# A nanobody against an Arm DNA-binding domain

The starting design was a nanobody (VHH) directed at an Arm DNA-binding domain-containing protein from Pseudomonadota. All structures and binding outcomes described here were computed, not measured.

Target sequence: MPLTNVEIKSAQPREKEYVMSDGAGLVVLIKPGGAKLWRYRYSMNGKKQKLSLGSYPEISLAQARVRAADARAKLAQGISPVRLS

Starting nanobody, numbered sequentially rather than by an antibody scheme: QVQLQESGGGLVQAGGSLRLSCAASGSISRIIEAGWYRQAPGKQRELVAAINDGGRTRYANSVKGRFTISRDNAANTVYLQMNSLKPEDTAVYYCNVHVELRPYISEDYWGQGTQVTVSS

This is the structural model for those sequences.
């Protein structure tokens, strides 16, 4: 199920970090200190990879989805998303 | 490249104190969140303390009142003051930082670990 802004805003930190998934590789990582970090998870060359997409709320859910879609498009072309600068 | 240098571990008698330091070097705009974790032999790594960029802290119940996490933003350094140490605090302690490298770019780093051994 895709995330909502309410779910992300209300997410409380726990003793262990955890993820909430938006789908298609996009997650938000909730760290014990309260930071909420966007990540795009993917596989390339048989290896699992993670791309940092910024922090909530500076990067909104809508903006995180755009960044994840851009990374996904590059991956579909055989281009590594971590070389996007 | 960001590198973490942990220091301050060692052997101490029960009831004693140690102060751990974790200095982040490299091109860092700021530390968004930092934490100390520990792993004893045969156990899973567990959170000890965390501090965010606003200074809000969280502690594991087993260390509340004895340990204090703090940060020096100018030095990009995170500290863990450990008082009233107990043998059950014996573990390898790991620093974790999530740092902003440049606008909209951030990354997670772990230290190599420093041993803390508390003897009775």
């Amino acid at each position: 199920m895709p995330l909502t802004n309410v779910e992300i805003k209300s997410a409380q930190p726990r003793e262990k970090e955890y993820v909430m998934s938006d789908g298609a590789g996009l997650v938000v990582l909730i760290k014990p200190g309260g930071a909420k970090l966007w990540r795009y998870r993917y596989s390339m060359n048989g290896k699992k990879q993670k791309l940092s997409l910024g922090s909530y709320p500076e990067i909104s859910l809508a903006q995180a989805r755009v960044r994840a879609a851009d990374a996904r498009a590059k991956l579909a072309q055989g281009i590594s998303p971590v070389r996007l600068s | 490249q960001v590198q973490l240098q942990e220091s301050g571990g060692g052997l101490v008698q029960a009831g004693g104190s140690l102060r751990l330091s974790c200095a982040a070097s490299g091109s860092i705009s700021r530390i968004i969140e930092a934490g100390w974790y520990r792993q004893a032999p045969g156990k899973q790594r567990e959170l000890v303390a965390a501090i965010n960029d606003g200074g809000r802290t969280r502690y594991a119940n087993s260390v509340k009142g004895r340990f204090t996490i703090s940060r020096d933003n100018a030095a990009n350094t995170v500290y863990l003051q450990m008082n009233s140490l107990k043998p059950e605090d014996t573990a390898v302690y790991y620093c974790n930082v999530h740092v902003e490298l440049r606008p909209y770019i951030s990354e997670d780093y772990w230290g190599q670990g420093t041993q803390v051994t508390v003897s009775s």

The nanobody lay across the target's strands and adjoining loops. In CDR1, Arg30 formed a salt bridge with target Glu58, while Glu33 hydrogen-bonded to the backbone of target Gly33, Gly34 and Ala35. Framework Leu47 and CDR2 Ala50 rested against target Pro32, and Asn52 hydrogen-bonded to the backbone of target Gly33.

From CDR3, His98 lay against target Lys31 and Leu37, and Tyr104 against target Ile59 and Arg67. The binder's Asn96 hydrogen-bonded to target Lys31, its Ser106 and Glu107 to target Ser52, and its Asp108 paired with target Lys31 and Arg39.

## Glu33→Ile and Tyr104→Phe

Glu33→Ile in CDR1 and Tyr104→Phe in CDR3 were predicted to weaken binding greatly, and the starting design remained the current lead. No reliable pose emerged. Isoleucine cannot accept the hydrogen bonds that glutamate made with the target backbone, a plausible cause, although the loss of the tyrosine hydroxyl may also have mattered.

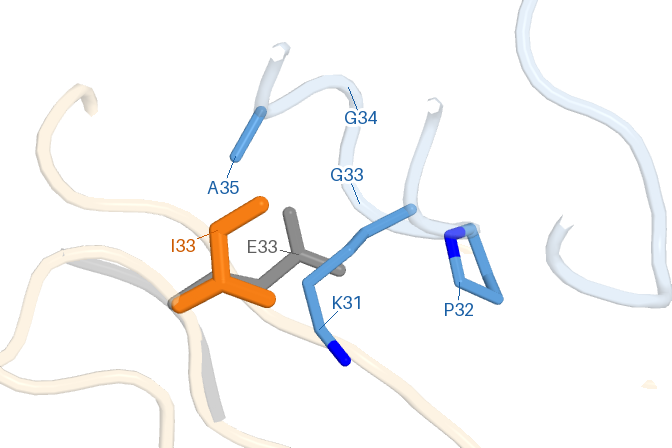
Glu33→Ile overlaid on the starting pose near target Lys31 to Ala35, with the old side chain gray, the new one orange and target residues blue. Throughout, dashed lines are the polar contacts of just the one model drawn; the text follows the consensus of the predictions, so the two can differ.

## Arg58→Asn and Ser106→Pro

Arg58→Asn in CDR2, with Ser106→Pro in CDR3, was predicted to strengthen binding, and this mutant became the current lead. Arginine had only grazed target Pro13 and Pro32, whereas the compact asparagine amide hydrogen-bonded to the backbone of target Arg14 and Pro32. Proline, which has no backbone NH, replaced a hydrogen bond to target Ser52 with packing.

Elsewhere, binder Arg56 gained contacts with target Gln12 and Pro13, while binder Asp108 lost its salt bridge to target Arg39. A closer fit of CDR2 may explain the gain, but neither mutation was tested alone.

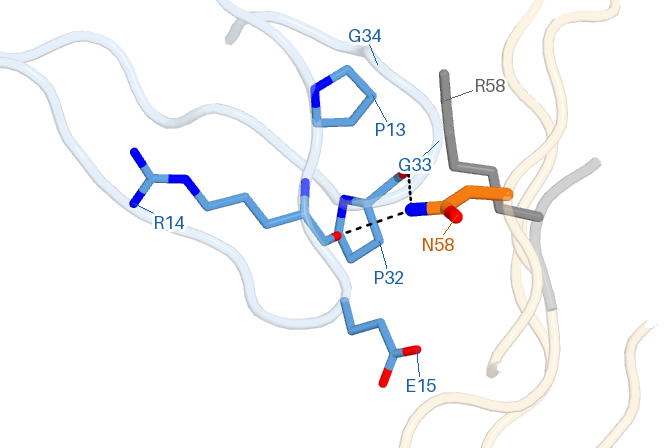
Arg58→Asn beside target Pro13, Arg14, Glu15 and Pro32.

## Glu33→Asp and Arg56→Ser

The pairing of Glu33→Asp with CDR2 Arg56→Ser sharply weakened predicted binding, leaving no dependable pose. Aspartate keeps the charge but has less reach toward the target backbone. Serine is probably too short to reproduce arginine's hydrogen bond to target Gln12 and its packing on target Pro13.

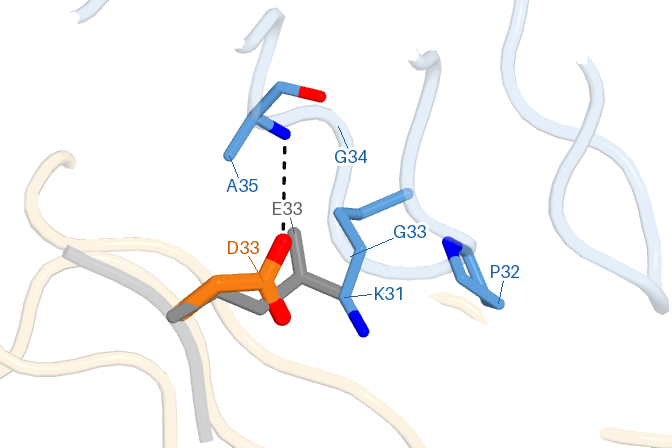
Glu33→Asp with target Lys31 to Ala35.

## Ile32→Tyr and Glu33→Asp

When Ile32→Tyr accompanied Glu33→Asp in CDR1, predicted binding was much weaker, and the complex could not be modelled with confidence. Isoleucine had only brushed target Ala35, Leu37 and Ser55. Enlarging it while shortening its hydrogen-bonding neighbor may have unsettled the loop in this lead.

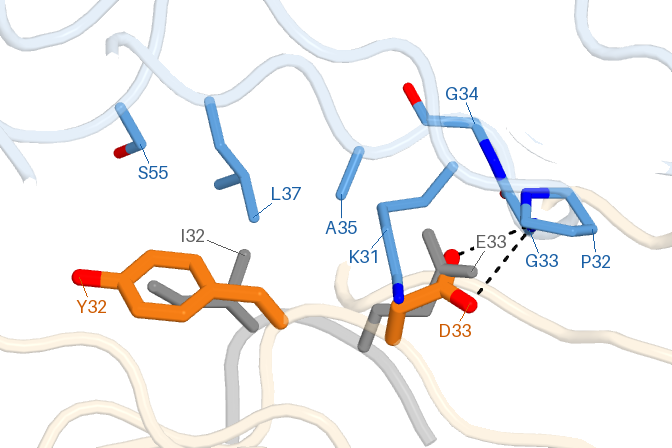
Ile32→Tyr and Glu33→Asp near target Lys31 to Ala35, Leu37 and Ser55.

## Glu33→Asp and Tyr104→Gly

Glu33→Asp with Tyr104→Gly was also expected to weaken binding severely. No convincing pose was found. Besides the shorter acid in CDR1, the mutant lacked the ring that had rested on target Arg67, and glycine may have made CDR3 more flexible.

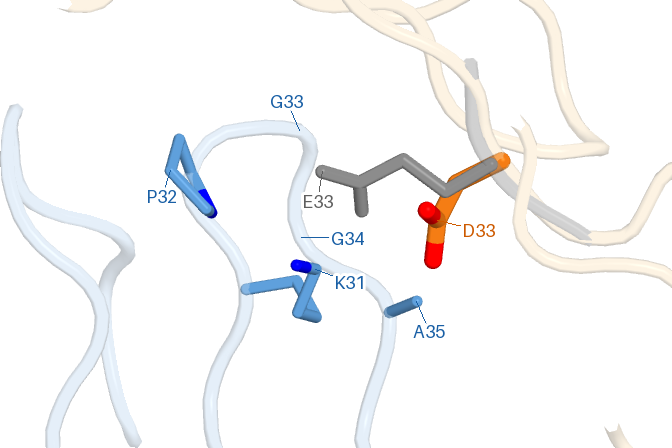
Glu33→Asp overlaid on the lead's pose beside target Lys31 to Ala35.

## Asn58→Leu and Tyr59→Trp

The adjacent CDR2 mutations Asn58→Leu and Tyr59→Trp brought a large predicted weakening, without a settled pose. Leucine resembles asparagine in size but cannot hydrogen-bond to the backbone of target Arg14 and Pro32. Tyrosine had scarcely reached target Glu15, so the contacts said little about the effect of tryptophan.

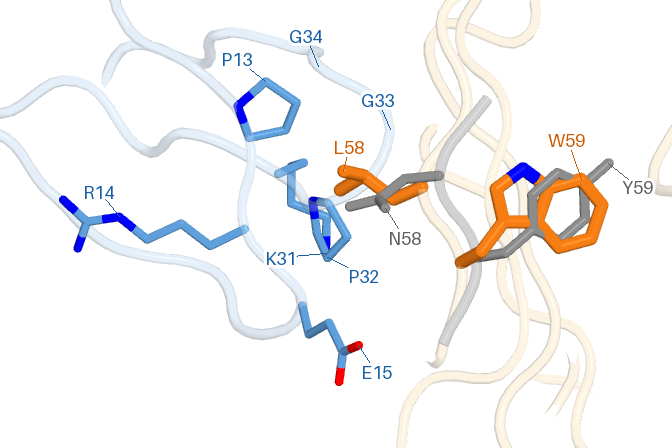
Asn58→Leu and Tyr59→Trp overlaid on the lead's pose near target Pro13 to Glu15 and Lys31 to Gly34.

## Asn58→Ile and Tyr104→Val

With Asn58→Ile and Tyr104→Val, binding was predicted to weaken substantially and the pose became uncertain. Binder position 58 again lost its amide, while valine offered far less surface than tyrosine to target Arg67. Either loss could have been responsible.

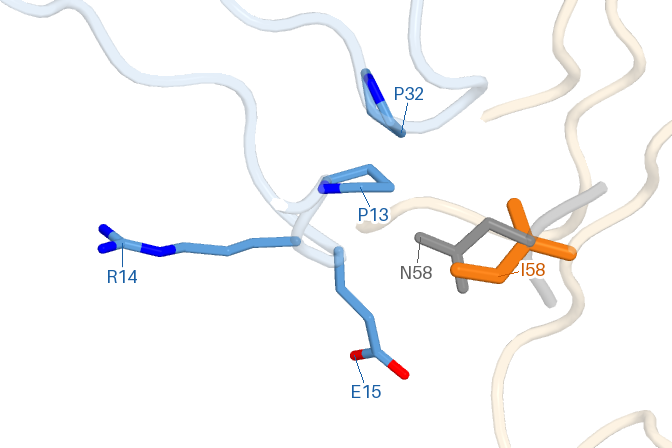
Asn58→Ile with target Pro13, Arg14, Glu15 and Pro32.

## Ile51→Asn and Tyr104→Arg

Ile51→Asn in CDR2 and Tyr104→Arg in CDR3 together weakened predicted binding markedly, giving no trustworthy pose. Isoleucine had made little contact with target Gly33, but this position usually helps pack the nanobody's own core. The new arginine may also have been repelled by target Arg67, where the neutral ring had rested.

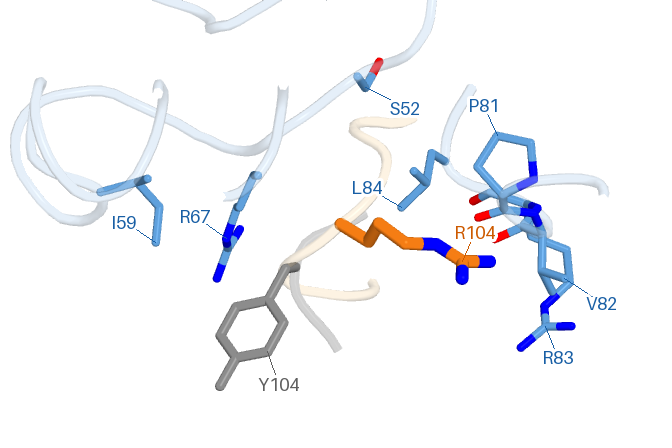
Tyr104→Arg overlaid on the lead's pose near target Ser52, Ile59, Arg67 and Pro81 to Leu84.

## Arg30→Leu, Tyr104→Pro and Pro106→Trp

Combining Arg30→Leu, Tyr104→Pro and Pro106→Trp was predicted to weaken binding considerably, and the nanobody's placement was unresolved. Leucine could not keep the CDR1 salt bridge to target Glu58. Moving a proline and adding a bulky indole may also have reshaped CDR3 where it had met target Ser52 and Arg67.

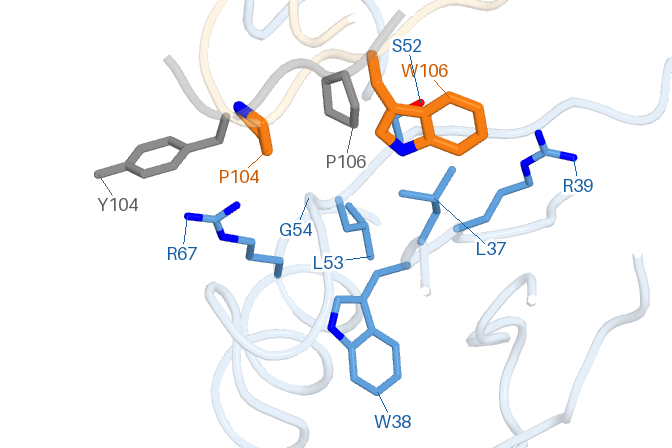
Tyr104→Pro and Pro106→Trp near target Leu37 to Arg39, Ser52 to Gly54 and Arg67.

## Ile32→Arg and Glu33→Asn

For Ile32→Arg with Glu33→Asn, the prediction was much weaker binding and no reliable pose. Asparagine can hydrogen-bond, but it lacks the charge that probably suited the target's backbone NH groups and Lys31. The neighboring arginine made CDR1 more positive still.

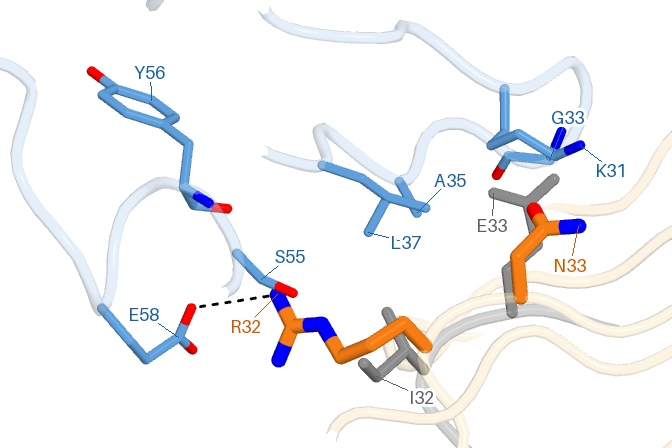
Ile32→Arg and Glu33→Asn near target Lys31, Gly33, Ala35, Leu37 and Ser55.

## Glu33→Val and Ile105→Met

Glu33→Val in CDR1 and Ile105→Met in CDR3 were predicted to weaken binding greatly, with no well-defined complex. Binder Ile105 had no consistent target contact. The likelier cause was therefore valine, whose side chain cannot hydrogen-bond to the backbone of target Gly33 to Ala35.

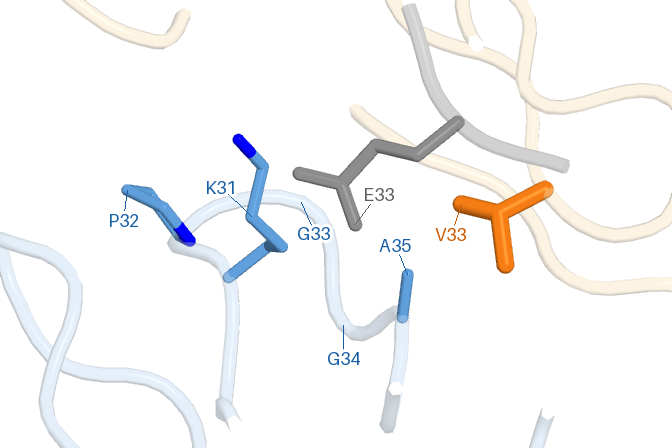
Glu33→Val beside target Lys31 to Ala35.

## Asn58→Arg and Pro106→Thr

The reversion Asn58→Arg, joined by Pro106→Thr, was predicted to weaken binding, and the lead was retained. The pose shifted. Arginine packed against target Pro32 and hydrogen-bonded to its backbone, but the bond to target Arg14 disappeared. Threonine hydrogen-bonded to target Ser55, where proline had lain against target Ser52.

Binder Asn96, His98 and Tyr104 gained contacts with target Lys31, Ser55 and Glu58, respectively. These apparently did not make up for a looser CDR2, in which Asn52 lost its bond to target Gly33 and Arg56 left target Gln12 and Pro13.

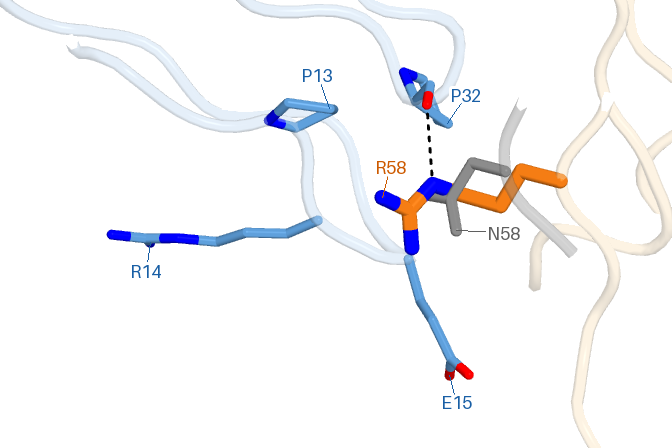
Asn58→Arg with target Pro13, Arg14, Glu15 and Pro32.

## Ile32→His, Asn52→Trp and Arg56→Trp

Ile32→His, Asn52→Trp and Arg56→Trp produced a steep fall in predicted binding strength and no credible pose. Binder Asn52 had fitted against target Gly33, hydrogen-bonding to its backbone, so an indole may have crowded that turn. The second tryptophan removed the arginine that bonded to target Gln12, while histidine altered a marginal CDR1 contact.

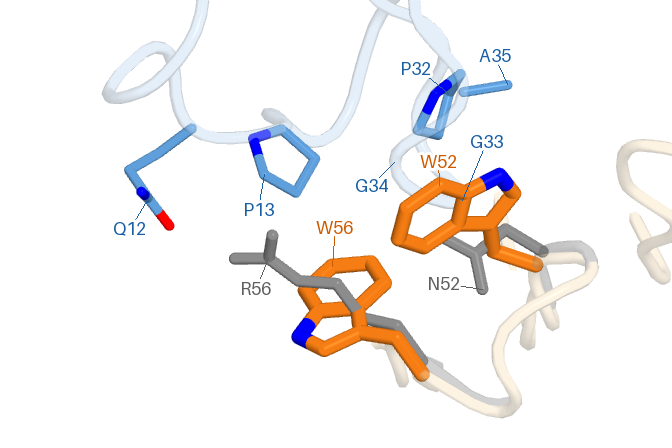
Asn52→Trp and Arg56→Trp near target Gln12, Pro13 and Pro32 to Ala35.

## Ala50→Leu and Ile105→Trp

Under Ala50→Leu in CDR2 and Ile105→Trp in CDR3, modelled binding weakened drastically and the pose was indeterminate. Alanine's methyl group had already reached target Pro32, perhaps leaving no room for leucine. Binder Ile105 had no stable contact to lose, although tryptophan could have changed the loop's shape.

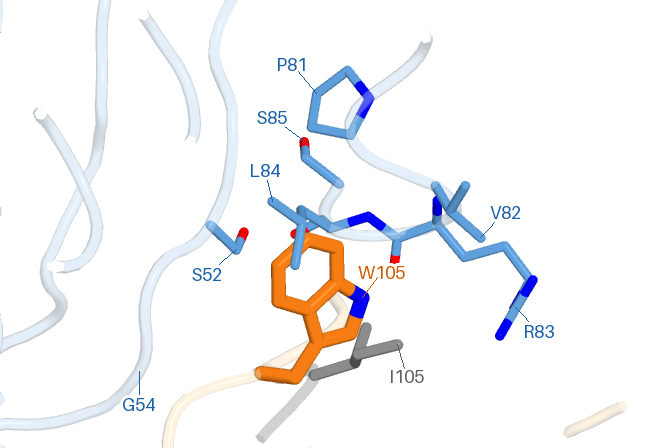
Ile105→Trp overlaid on the lead's pose near target Ser52, Gly54 and Pro81 to Ser85.

## Asn96→Gln, His98→Arg and Pro106→Ser

The CDR3 mutations Asn96→Gln, His98→Arg and Pro106→Ser were expected to weaken binding heavily, and yielded no secure pose. Histidine had lain against target Lys31 and Leu37 and hydrogen-bonded to target Arg39, so arginine probably brought positive charge into an already basic patch. Binder Asn96 had by then only skimmed target Lys31, and serine had been accommodated in the starting design.

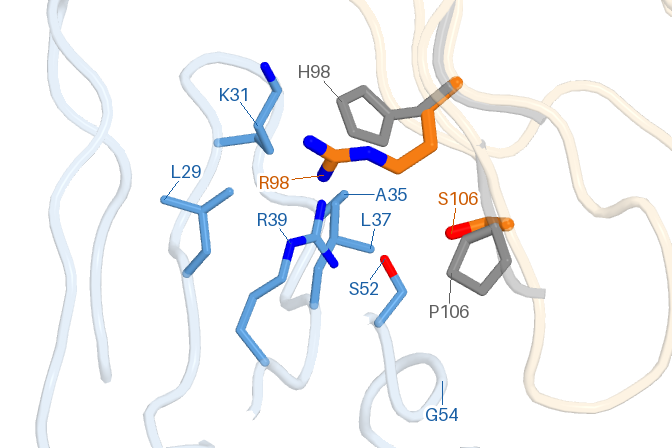
His98→Arg and Pro106→Ser overlaid on the lead's pose near target Lys31, Leu37, Arg39 and Ser52.

## Glu33→Asp, Ile51→Gln and Pro106→His

Glu33→Asp, Ile51→Gln and Pro106→His were predicted to weaken binding greatly. Aspartate kept the packing and the backbone bond to target Ala35, but lost the bonds to target Gly33 and Gly34. Glutamine, like isoleucine, hardly touched target Gly33, and histidine rested on target Gly54 instead of Ser52. The mutant thus seemed to loosen CDR1 without adding a compensating polar contact.

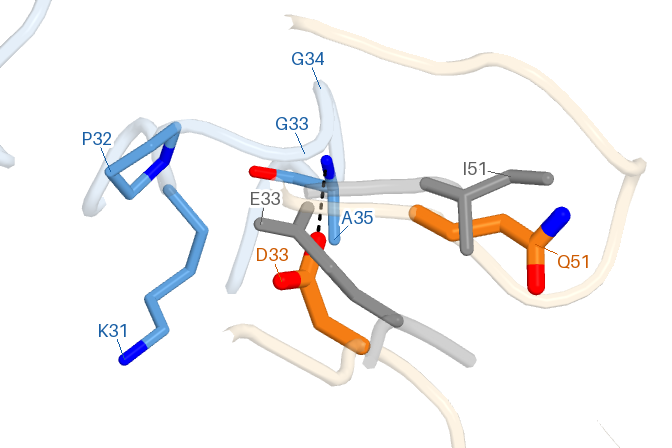
Glu33→Asp and Ile51→Gln beside target Lys31 to Ala35.

## Glu33→Asp, Arg56→Ser and Pro106→Asp

Glu33→Asp, Arg56→Ser and Pro106→Asp were predicted to strengthen binding, and all were carried into the new lead. Where proline had merely packed, binder Asp106 formed a salt bridge with target Arg39 and a hydrogen bond with target Ser52. Binder Asp33 preserved all of glutamate's backbone bonds.

Serine gave up the contacts with target Gln12 and Pro13, and binder Asn58 now packed on that proline. Binder Asn52 lost its bond to target Gly33, and framework Glu46 came near the like-charged target Glu15.

Glu33→Asp and Arg56→Ser without the third mutation had greatly weakened predicted binding in the same lead, so Pro106→Asp made the difference. Its pairing with target Arg39 probably secured a pose in which the shorter CDR1 acid could reach its partners.

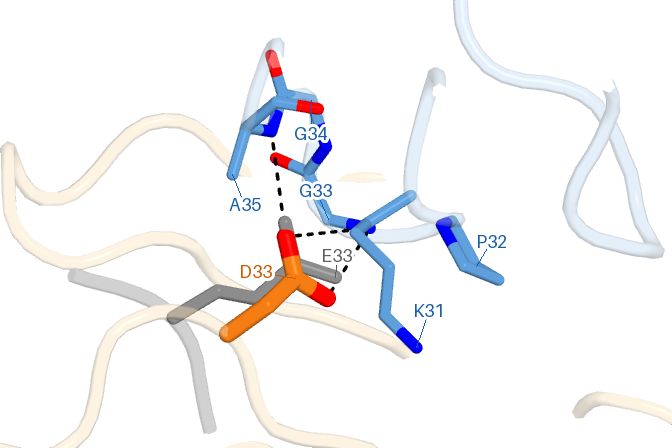
Glu33→Asp with target Lys31 to Ala35.

## Ile32→Tyr and Ala34→Met

Ile32→Tyr and Ala34→Met in CDR1 strengthened predicted binding, and this mutant became the current lead. Tyrosine packed against target Leu37 and Ser55, where isoleucine had made only glancing contact. Neither alanine nor methionine steadily touched the target, so any effect there was probably indirect.

Binder Tyr104 gained a backbone-to-backbone hydrogen bond with target Ser52. Binder Asp33 lost its bond to target Gly34 and its packing on target Ala35, and binder Asn52 no longer packed on target Gly33. Tyr32 and Asp33 had fared poorly together earlier, suggesting that they depended on the surrounding mutations, perhaps Asp106.

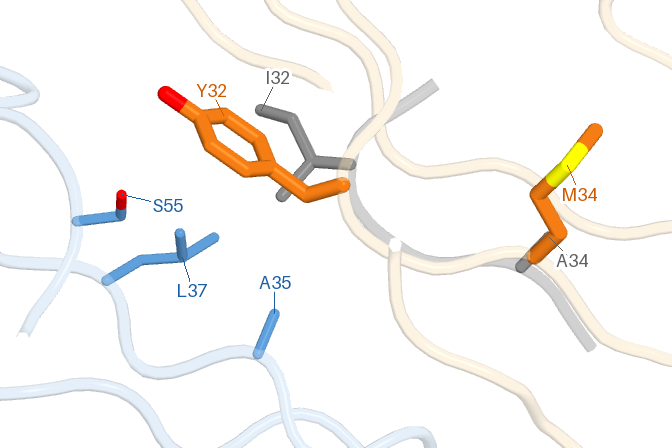
Ile32→Tyr and Ala34→Met near target Ala35, Leu37 and Ser55.

## What the predictions favor

That mutant was the best overall, with a confidently modelled interface and far stronger predicted binding than the start. It carried Ile32→Tyr, Glu33→Asp, Ala34→Met, Arg56→Ser, Arg58→Asn and Ser106→Asp.

Final sequence: QVQLQESGGGLVQAGGSLRLSCAASGSISRIYDMGWYRQAPGKQRELVAAINDGGSTNYANSVKGRFTISRDNAANTVYLQMNSLKPEDTAVYYCNVHVELRPYIDEDYWGQGTQVTVSS

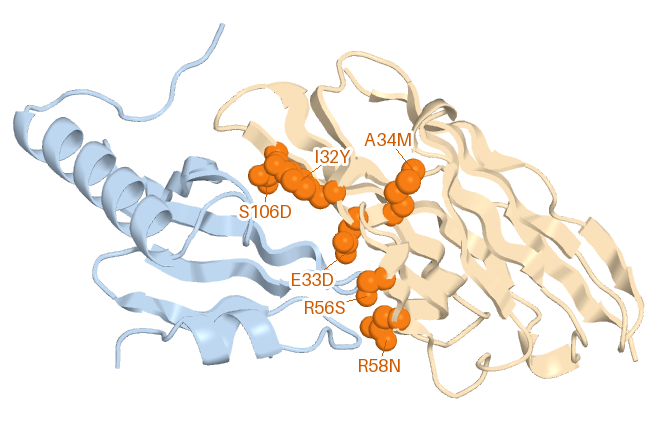
The final complex, with the target pale blue, the binder pale orange and side chains that differ from the start as orange spheres.

The predictions favored acids facing the target's basic strands: binder Asp106 at target Arg39 and Ser52, and binder Asp108 at target Lys31. Binder position 33 suited a carboxylate against the backbone of target Gly33 to Ala35, with aspartate succeeding only alongside Asp106. Binder Asn58 supplied a compact amide for the backbone of target Arg14 and Pro32, and binder Arg30 paired with target Glu58.

Around these polar contacts, the favored packing came from binder Leu47 and a small Ala50 on target Pro32, Tyr32 and His98 on target Leu37, and Tyr104 along target Leu51 to Leu53.

The predictions argued against nonpolar side chains at binder positions 33 and 58, bulk at 50 and 52, arginine at 98, and replacing Tyr104. These cautions remain inferences, since each came from mutants with more than one mutation.